# Substitutions in a minibinder against a Thermoprotei protein

The target was a dinitrogenase iron-molybdenum cofactor biosynthesis domain-containing protein from Thermoprotei.

Target sequence: MRVGIPCVKSGERFYISPHFGRAPYFALYEVSEEGVKLVKIEENPHGTKEHRGGEGRLIIDLLLKNGVEGVVVYGIGSGAFYRLRENGVKIFAVDKFMPVEEALELLRAGKLKEAEKPLEHD

Starting binder sequence: NRKKALRLIRLVRKLKKEMKDKEIRDPMEEMLKYADEHIDKIINNEDVQNRYIGYGESLYEFFKEKGLKKSKAYKELYKILYKQ

Predicted starting complex, target first:
């Protein structure tokens, strides 16, 4: 499964961002029975050019063009939540701040619940 | 939000000088590198200002993870992020 995760950088490690739409980076991973494998790290595309995108649209487009099938979030607003769901992207939630690979191992182990509504940490 | 983002940069710069724990310094250093790389946008672009404020909220989470909820630094960070 191709998975996207909003993240911040701390030295050589990345941590799940408290925010989806305002995260500085998005990590793309391949998650399978064989493990978690980093594909790439993308900068948030909003504000990189003169054009101002709508509420997270550029982020959603970036994830979809990379074949993302699911996301792991700590927080996500209603706009991004419903847009992802409309496109068949699964949304999994962690209940605390943690390293990205820890969150993805929880997903791989089947320990994360699929979110049914937006998560209000914003 | 320009004002809050700039205050946050100044606070993080101050705290990095005062705190030596690598696990707290590393996220502060990355925030300052990010600010240097995007300073024109932090001044002029609301999306980037909001992103930097959000980055500060992740630093707040790092403080909680390290058990620093009673520190002066934690309280100063809270004031900038949530009290204005």
């Amino acid at each position: 499964m191709r998975v996207g995760i909003p993240c911040v950088k701390s030295g050589e490690r990345f941590y799940i961002s408290p925010h989806f739409g305002r995260a500085p980076y998005f990590a793309l991973y391949e998650v399978s029975e064989e493990g978690v494998k980093l594909v790439k790290i993308e900068e948030n595309p909003h504000g990189t050019k003169e054009h101002r995108g709508g509420e997270g649209r550029l982020i959603i487009d970036l994830l979809l063009k990379n074949g993302v099938e699911g996301v792991v979030v700590y927080g996500i607003g209603s706009g991004a939540f419903y847009r992802l769901r409309e496109n068949g992207v699964k949304i999994f939630a962690v209940d605390k701040f943690m390293p990205v690979e820890e969150a993805l191992e929880l997903l791989r182990a089947g320990k994360l619940k699929e979110a049914e509504k937006p998560l209000e940490h914003d | 939000n320009r004002k809050k983002a700039l205050r946050l940069i100044r606070l993080v710069r101050k705290l990095k000088k005062e705190m030596k724990d690598k696990e707290i310094r590393d996220p502060m250093e990355e925030m300052l590198k990010y600010a240097d790389e995007h300073i024109d946008k932090i001044i002029n672009n609301e999306d980037v200002q909001n992103r930097y404020i959000g980055y500060g909220e992740s630093l707040y989470e790092f403080f909680k993870e390290k058990g620093l909820k009673k520190s002066k630094a934690y309280k100063e960070l809270y004031k900038i992020l949530y009290k204005q």

Every structure and every effect on binding described here was computed, not measured in an experiment.

## Candidate 1

With Glu46Tyr, Gly54His and Tyr55Trp in helix 3, the binder was predicted to bind far less readily than the starting design, which remained the lead. No reliable pose emerged. Binder Tyr55 had rested on target Val8 and Pro24 and hydrogen-bonded to the target's Lys9 backbone, while Gly54 had grazed target His19 and Arg22; Glu46 had no steady partner. Larger rings may have crowded this face, although no substitution was tested alone.

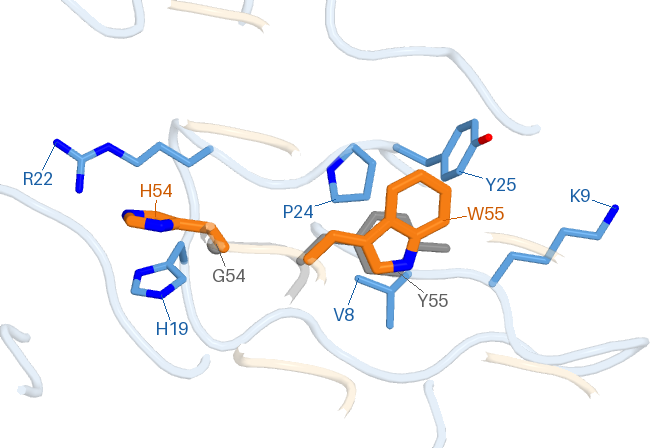
Tyr55Trp and Gly54His near target Val8, His19, Arg22 and Pro24, with old side chains gray, new ones orange and target residues blue. Each close-up shows one of several predicted models, with close polar atoms joined by dashes; the text counts only contacts that most of the models share.

## Candidate 2

For the Asp47Gly, Asn50Asp and Glu61Met variant, predicted affinity improved over the starting design. Binder Glu61, in helix 3, had touched only target Phe97, whereas methionine also reached target Pro18 and Tyr74. A flexible nonpolar chain plausibly suited those rings better than a carboxylate. Binder Asp50 settled against positively charged target Arg22, though near acidic target Glu55, and position 47 stayed peripheral.

In helix 2, binder Glu23 gained hydrogen bonds to target Ser10 and Tyr15, and binder Asp26 to the target's Gly11 backbone. The credit belonged to the set, and all three substitutions were carried forward in the current lead.

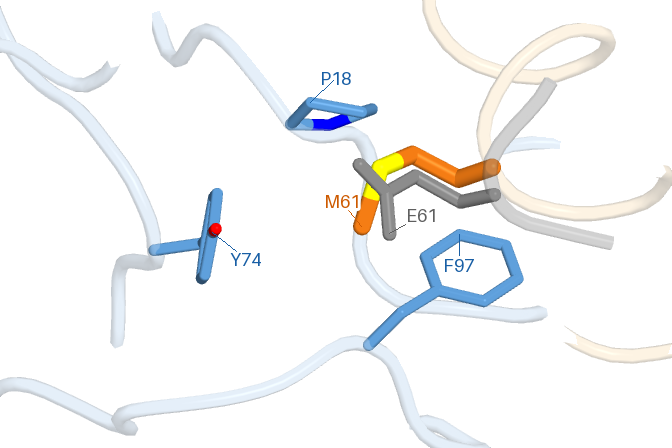
Glu61Met beside target Pro18, Tyr74 and Phe97.

## Candidate 3

The modelled grip of the Pro27Leu, Glu65Met and Lys69Thr variant was far looser than the current lead's, so it was dropped. Binder positions 27 and 65 still met target Ser10 and Phe97, respectively, and loop position 69 remained unengaged. However, binder Asp26 and Glu30 lost their hydrogen bonds to target Gly11 and Tyr25. Replacing the rigid proline may have altered how helix 2 sat.

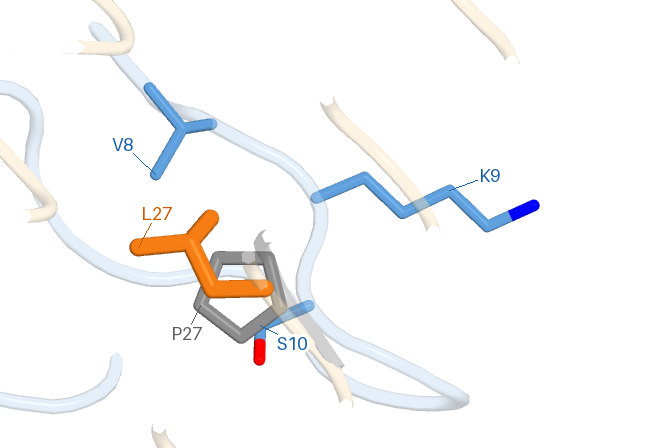
Pro27Leu near target Val8, Lys9 and Ser10, with the old binder overlaid on the new pose.

## Candidate 4

With Leu32Asn, Lys41Glu and Lys69Thr, computed binding deteriorated relative to the current lead, which was retained. None of these positions steadily touched the target before or after, yet the hydrogen bonds from binder Glu23 and Asp26 disappeared. Any effect was presumably indirect, perhaps because asparagine supports a helix less well than leucine.

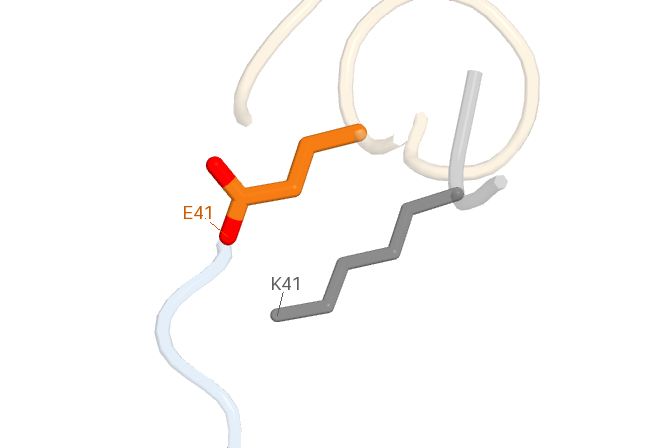
Lys41Glu, with no target residue close enough to draw.

## Candidate 5

Glu23Asp, Glu30Arg and Glu46Phe together seemed to hurt predicted binding and were not kept. The shorter binder Asp23 held its backbone hydrogen bond to target Ser10 but no longer bonded to target Tyr15. Binder position 30 left target Tyr25 and put a positive charge against target Lys9, a probable repulsion. Binder Phe46 found no steady partner.

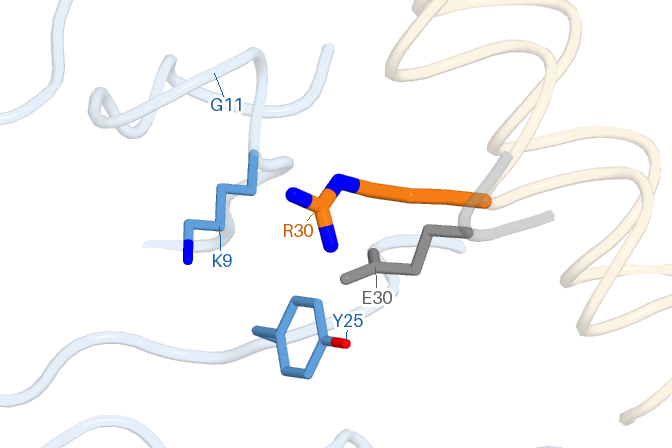
Glu30Arg near target Lys9, Gly11 and Tyr25.

## Candidate 6

Carrying Glu30Ser, Ile53Tyr and Glu57Val, the binder was expected to bind far less readily, and the current lead stood. Binder Val57 lay against target Pro18 and His19 but could not replace glutamate's salt bridge to target Arg22. Binder Tyr53 met that arginine as isoleucine had, while Ser30 exchanged target Tyr25 for Lys9 and Gly11. The lost charge pair may have mattered, as may the vanished hydrogen bonds from binder Glu23 and Asp26.

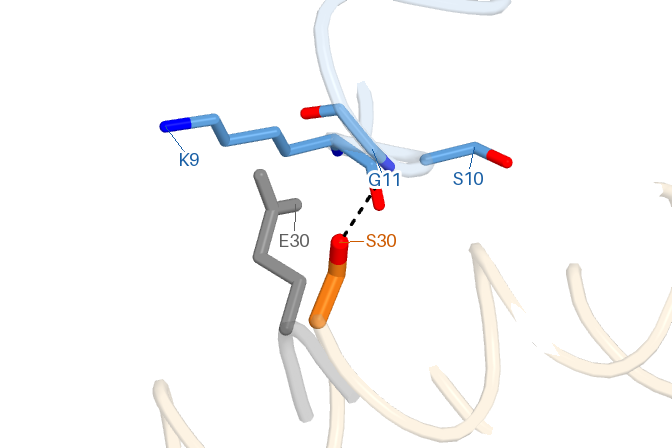
Glu30Ser near target Lys9, Ser10 and Gly11, with the old binder overlaid on the new pose.

## Candidate 7

For the Glu23Phe, Asp26Val and Tyr82Ala variant, predicted affinity declined steeply, and it was discarded. It could not be placed reliably, so only the old contacts offered clues. Nonpolar side chains could not reproduce the hydrogen bonds to target Tyr15 and Gly11, and alanine removed the helix 4 ring that had leaned on target Asp122.

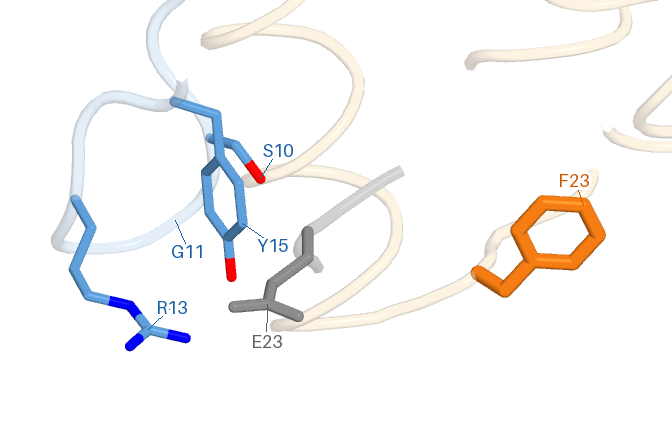
Glu23Phe near target Ser10, Gly11, Arg13 and Tyr15, with the variant overlaid on the earlier pose.

## Candidate 8

The computed grip of the Glu23Lys, Asp26Glu and Asp50Ile variant loosened greatly, leaving the current lead in place. Binder Lys23 only brushed target Tyr15, and binder Glu26 touched target Gly11 without a hydrogen bond. Binder Ile50 met target Arg22 and His46 and removed a negative charge near target Glu55, but any relief apparently could not offset the polar contacts lost from helix 2.

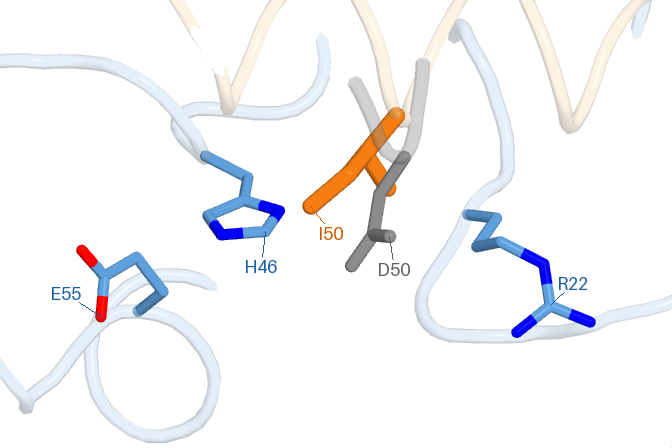
Asp50Ile near target Arg22, His46 and Glu55.

## Candidate 9

With Gly47Tyr, Glu57Trp and Met61Ile, modelled binding fell far below that of the current lead, and the set was rejected. No trustworthy pose was found. Tryptophan removed the charge that had paired with target Arg22, branched isoleucine replaced the flexible chain on target Pro18, Tyr74 and Phe97, and tyrosine added bulk where glycine had skimmed target His46. Any of these could have contributed.

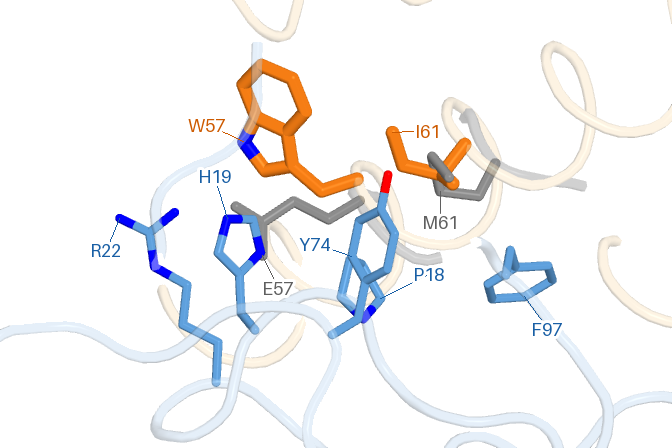
Met61Ile and Glu57Trp with target Pro18, His19, Arg22, Tyr74 and Phe97.

## Candidate 10

Glu23Tyr, Gly47Ser and Tyr55Ser appeared to hurt predicted binding badly and were set aside. Binder Ser55 no longer reached target Val8 and Pro24, probably leaving that nonpolar patch uncovered. Binder Tyr23 touched target Tyr15 instead of hydrogen-bonding to it, and binder Ser47 stayed marginal. Elsewhere, binder Asp50 gained a salt bridge to target Arg22, while binder Arg51 lost its bridge to target Glu43.

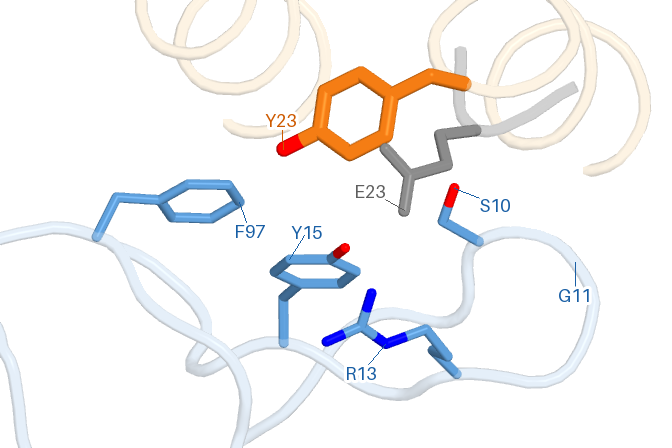
Glu23Tyr near target Ser10, Gly11 and Tyr15.

## Candidate 11

With Glu46Pro, Gly47Ser and Glu65Ala, the binder was predicted to bind less readily, so the current lead stayed. Binder Ser47 gained contact with target His46 and a hydrogen bond to target Glu55, while binder position 46 remained unengaged. However, binder Ala65 scarcely reached target Phe97, and binder Glu30 let go of target Tyr25. The losses apparently outweighed the new bond.

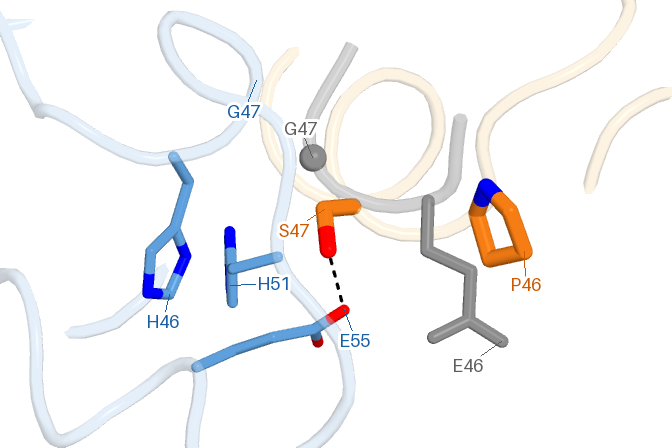
Gly47Ser and Glu46Pro near target His46, Gly47, His51 and Glu55.

## Candidate 12

For the Pro27Gln, Tyr34Val and Asn45Gln variant, computed affinity declined sharply, and nothing was carried forward. Binder Gln27 only grazed target Ser10, where proline had rested, and binder Val34 lost tyrosine's light touch on target Glu43. In the binder's loop, the longer Gln45 gave up asparagine's hydrogen bond to the target's Gly47 backbone, suggesting that the amide's reach mattered.

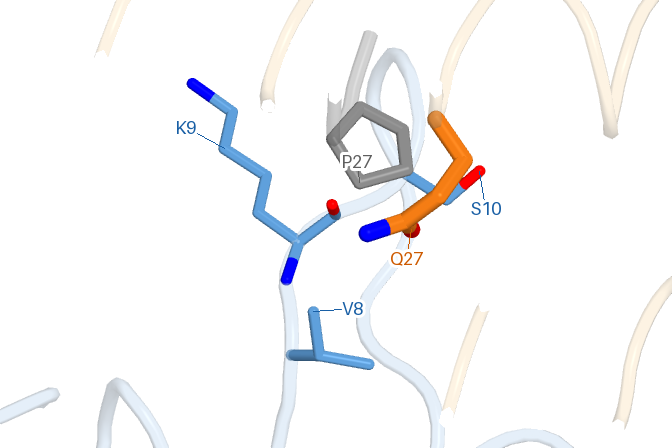
Pro27Gln near target Val8, Lys9 and Ser10.

## Candidate 13

The predicted grip of the Asp50Tyr, Met61Val and Glu65Trp variant loosened markedly, and it was not adopted. The short binder Val61 kept target Pro18 and Phe97 but missed Tyr74. Binder Tyr50 still met target Arg22, and binder Trp65 reached target Tyr15 as well as Phe97. Meanwhile, binder Ser58 lost its hydrogen bond to target Ser17, hinting that the new shapes had shifted helix 3.

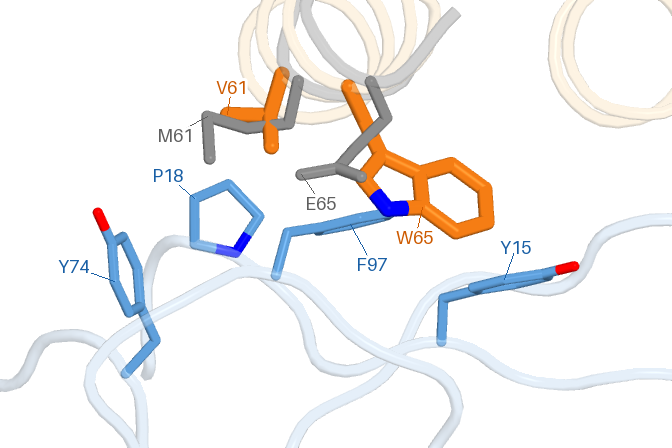
Met61Val and Glu65Trp beside target Tyr15, Pro18, Tyr74 and Phe97.

## Candidate 14

With Glu23Asp, Arg51Glu and Ser58Lys, modelled binding deteriorated severely relative to the current lead, which was kept. The binder adopted a different pose. Binder Arg51 had paired with target Glu43, but glutamate paired with target Lys9 instead. Binder Lys58 left target Val8 and Ser17 for Phe97, and binder Asp23 disengaged. Reversing a charge and lengthening a small interface residue probably disfavored the original arrangement.

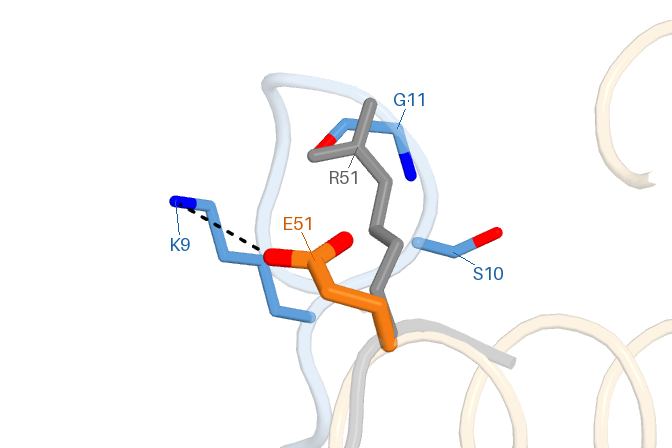
Arg51Glu near target Lys9, Ser10 and Gly11, with the old binder overlaid on the new pose.

## Candidate 15

Glu46Asp, Asp50Asn and Ser58Asn seemed to weaken computed binding and were dropped. Binder Asp46 gained a salt bridge to target Arg52, binder Asn50 stayed on target Arg22, and binder Asn58 preserved serine's contact with target Val8 and hydrogen bond to target Ser17. Although binder Glu57 slipped off target Pro18, the contacts did not clearly explain the decline.

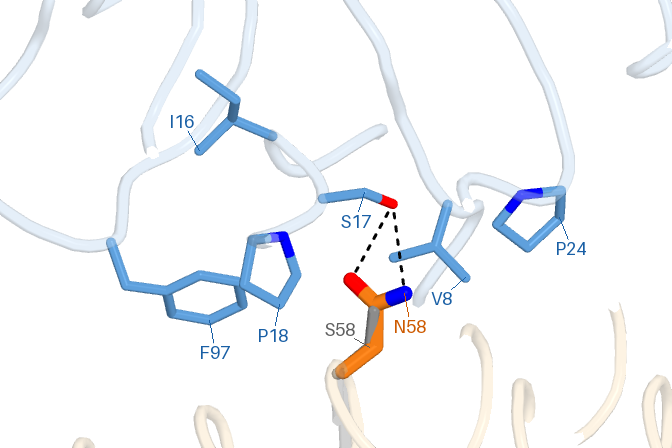
Ser58Asn near target Val8, Ser17 and Pro18.

## Candidate 16

Carrying Asn1Ser, Glu37Lys and Glu65Met, the binder was predicted to bind more readily, and it became the current lead. Binder Met65 spanned target Tyr15 and Phe97, where glutamate had met only Phe97, plausibly extending the nonpolar cover beside binder Met61. Positions 1 and 37 had no steady target contacts before or after, though indirect contributions remained possible. Glu65Met had also appeared in candidate 3, so its companions may have caused that decline.

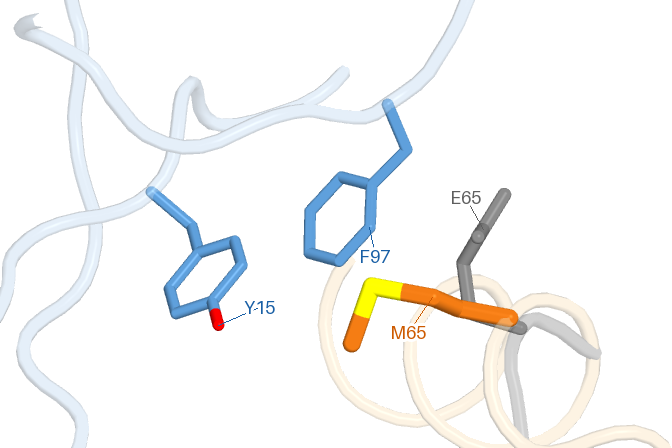
Glu65Met beside target Tyr15 and Phe97.

## Candidate 17

For the Glu18Ile, Met28Leu and Leu32Asn variant, predicted affinity declined from the new lead, which stayed. These positions in helices 1 and 2 had no steady target partners in either design. As in candidate 4, which shared Leu32Asn, binder Glu23 and Asp26 lost their hydrogen bonds. Binder Leu32 may have helped position helix 2, although neither candidate isolated it.

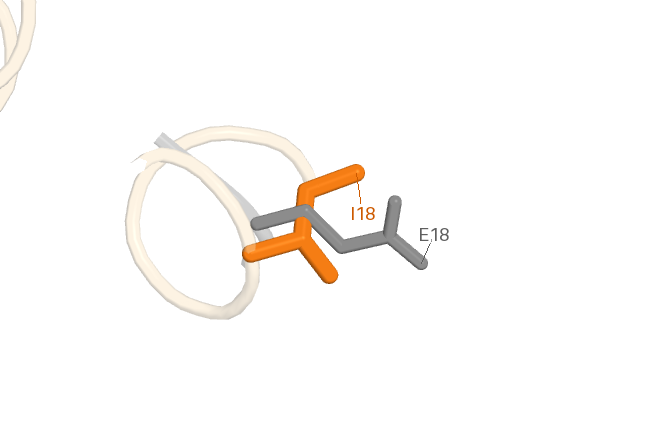
Glu18Ile, with no target residue near enough to show.

## Candidate 18

The modelled grip of the Glu23Tyr, Asp26Thr and Met65Phe variant loosened, and the current lead was retained. Binder Thr26 kept the hydrogen bond to target Gly11 and added packing along that loop. However, neither binder Tyr23 nor Phe65 engaged target Tyr15, and binder Asn45 lost its bond to target Gly47. The extra packing apparently did not compensate.

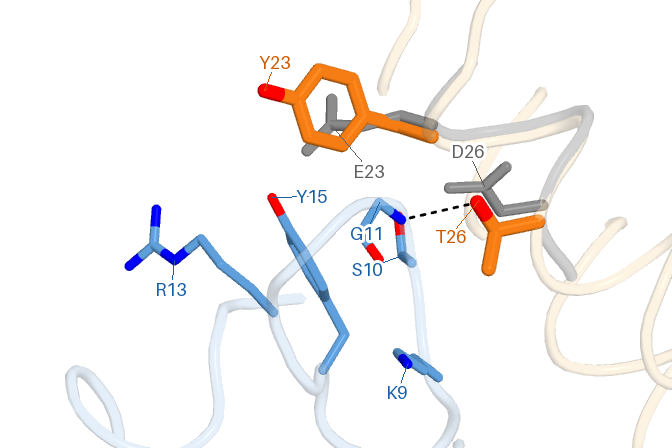
Glu23Tyr and Asp26Thr near target Lys9, Ser10, Gly11 and Tyr15.

## The final design

Candidate 16 was the best overall, with a confidently modelled interface and far better predicted binding than the start. It carried Asn1Ser, Glu37Lys, Asp47Gly, Asn50Asp, Glu61Met and Glu65Met.

Final binder sequence: SRKKALRLIRLVRKLKKEMKDKEIRDPMEEMLKYADKHIDKIINNEGVQDRYIGYGESLYMFFKMKGLKKSKAYKELYKILYKQ

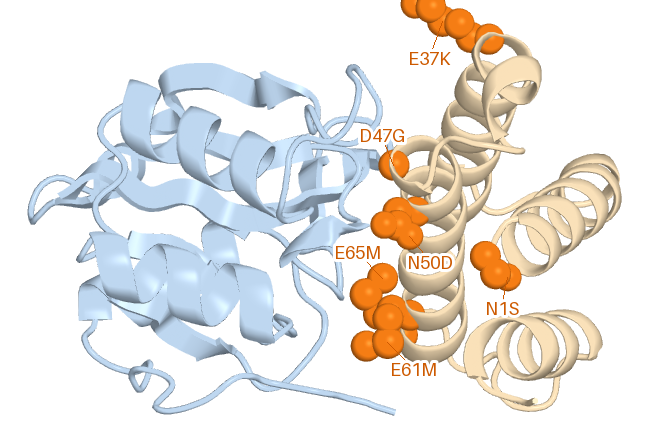
The final complex, with the target pale blue, the binder pale orange and side chains that differ from the start as orange spheres.

## What this target wants from a binder

Because substitutions always came in groups, these preferences are inferences. The predictions favored a nonpolar face on binder helix 3: aromatic Tyr55 on target Val8 and Pro24; aromatic Phe62 on target Val8, Tyr15 and Phe97; and flexible methionines at binder positions 61 and 65, together covering target Tyr15, Pro18, Tyr74 and Phe97.

Around that face, they favored matched charges, with binder Asp50 and Glu57 beside target Arg22 and binder Arg51 opposite target Glu43. Compact polar residues supplied hydrogen bonds, from binder Ser58 to target Ser17 and from binder Asn45 to the target's Gly47 backbone. On helix 2, they favored binder Glu23, Asp26 and Glu30 bonding to target Tyr15, Gly11 and Tyr25, respectively, with binder Pro27 against target Ser10.

The predictions disfavored sets that replaced binder Glu23, Pro27 or Tyr55, removed the charge at 57, reversed it at 30 or 51, enlarged Ser58, or put a branched residue at 61. Even away from the interface, they favored designs that kept binder Leu32. New contacts were generally a poor trade when the established hydrogen bonds and nonpolar cover were lost.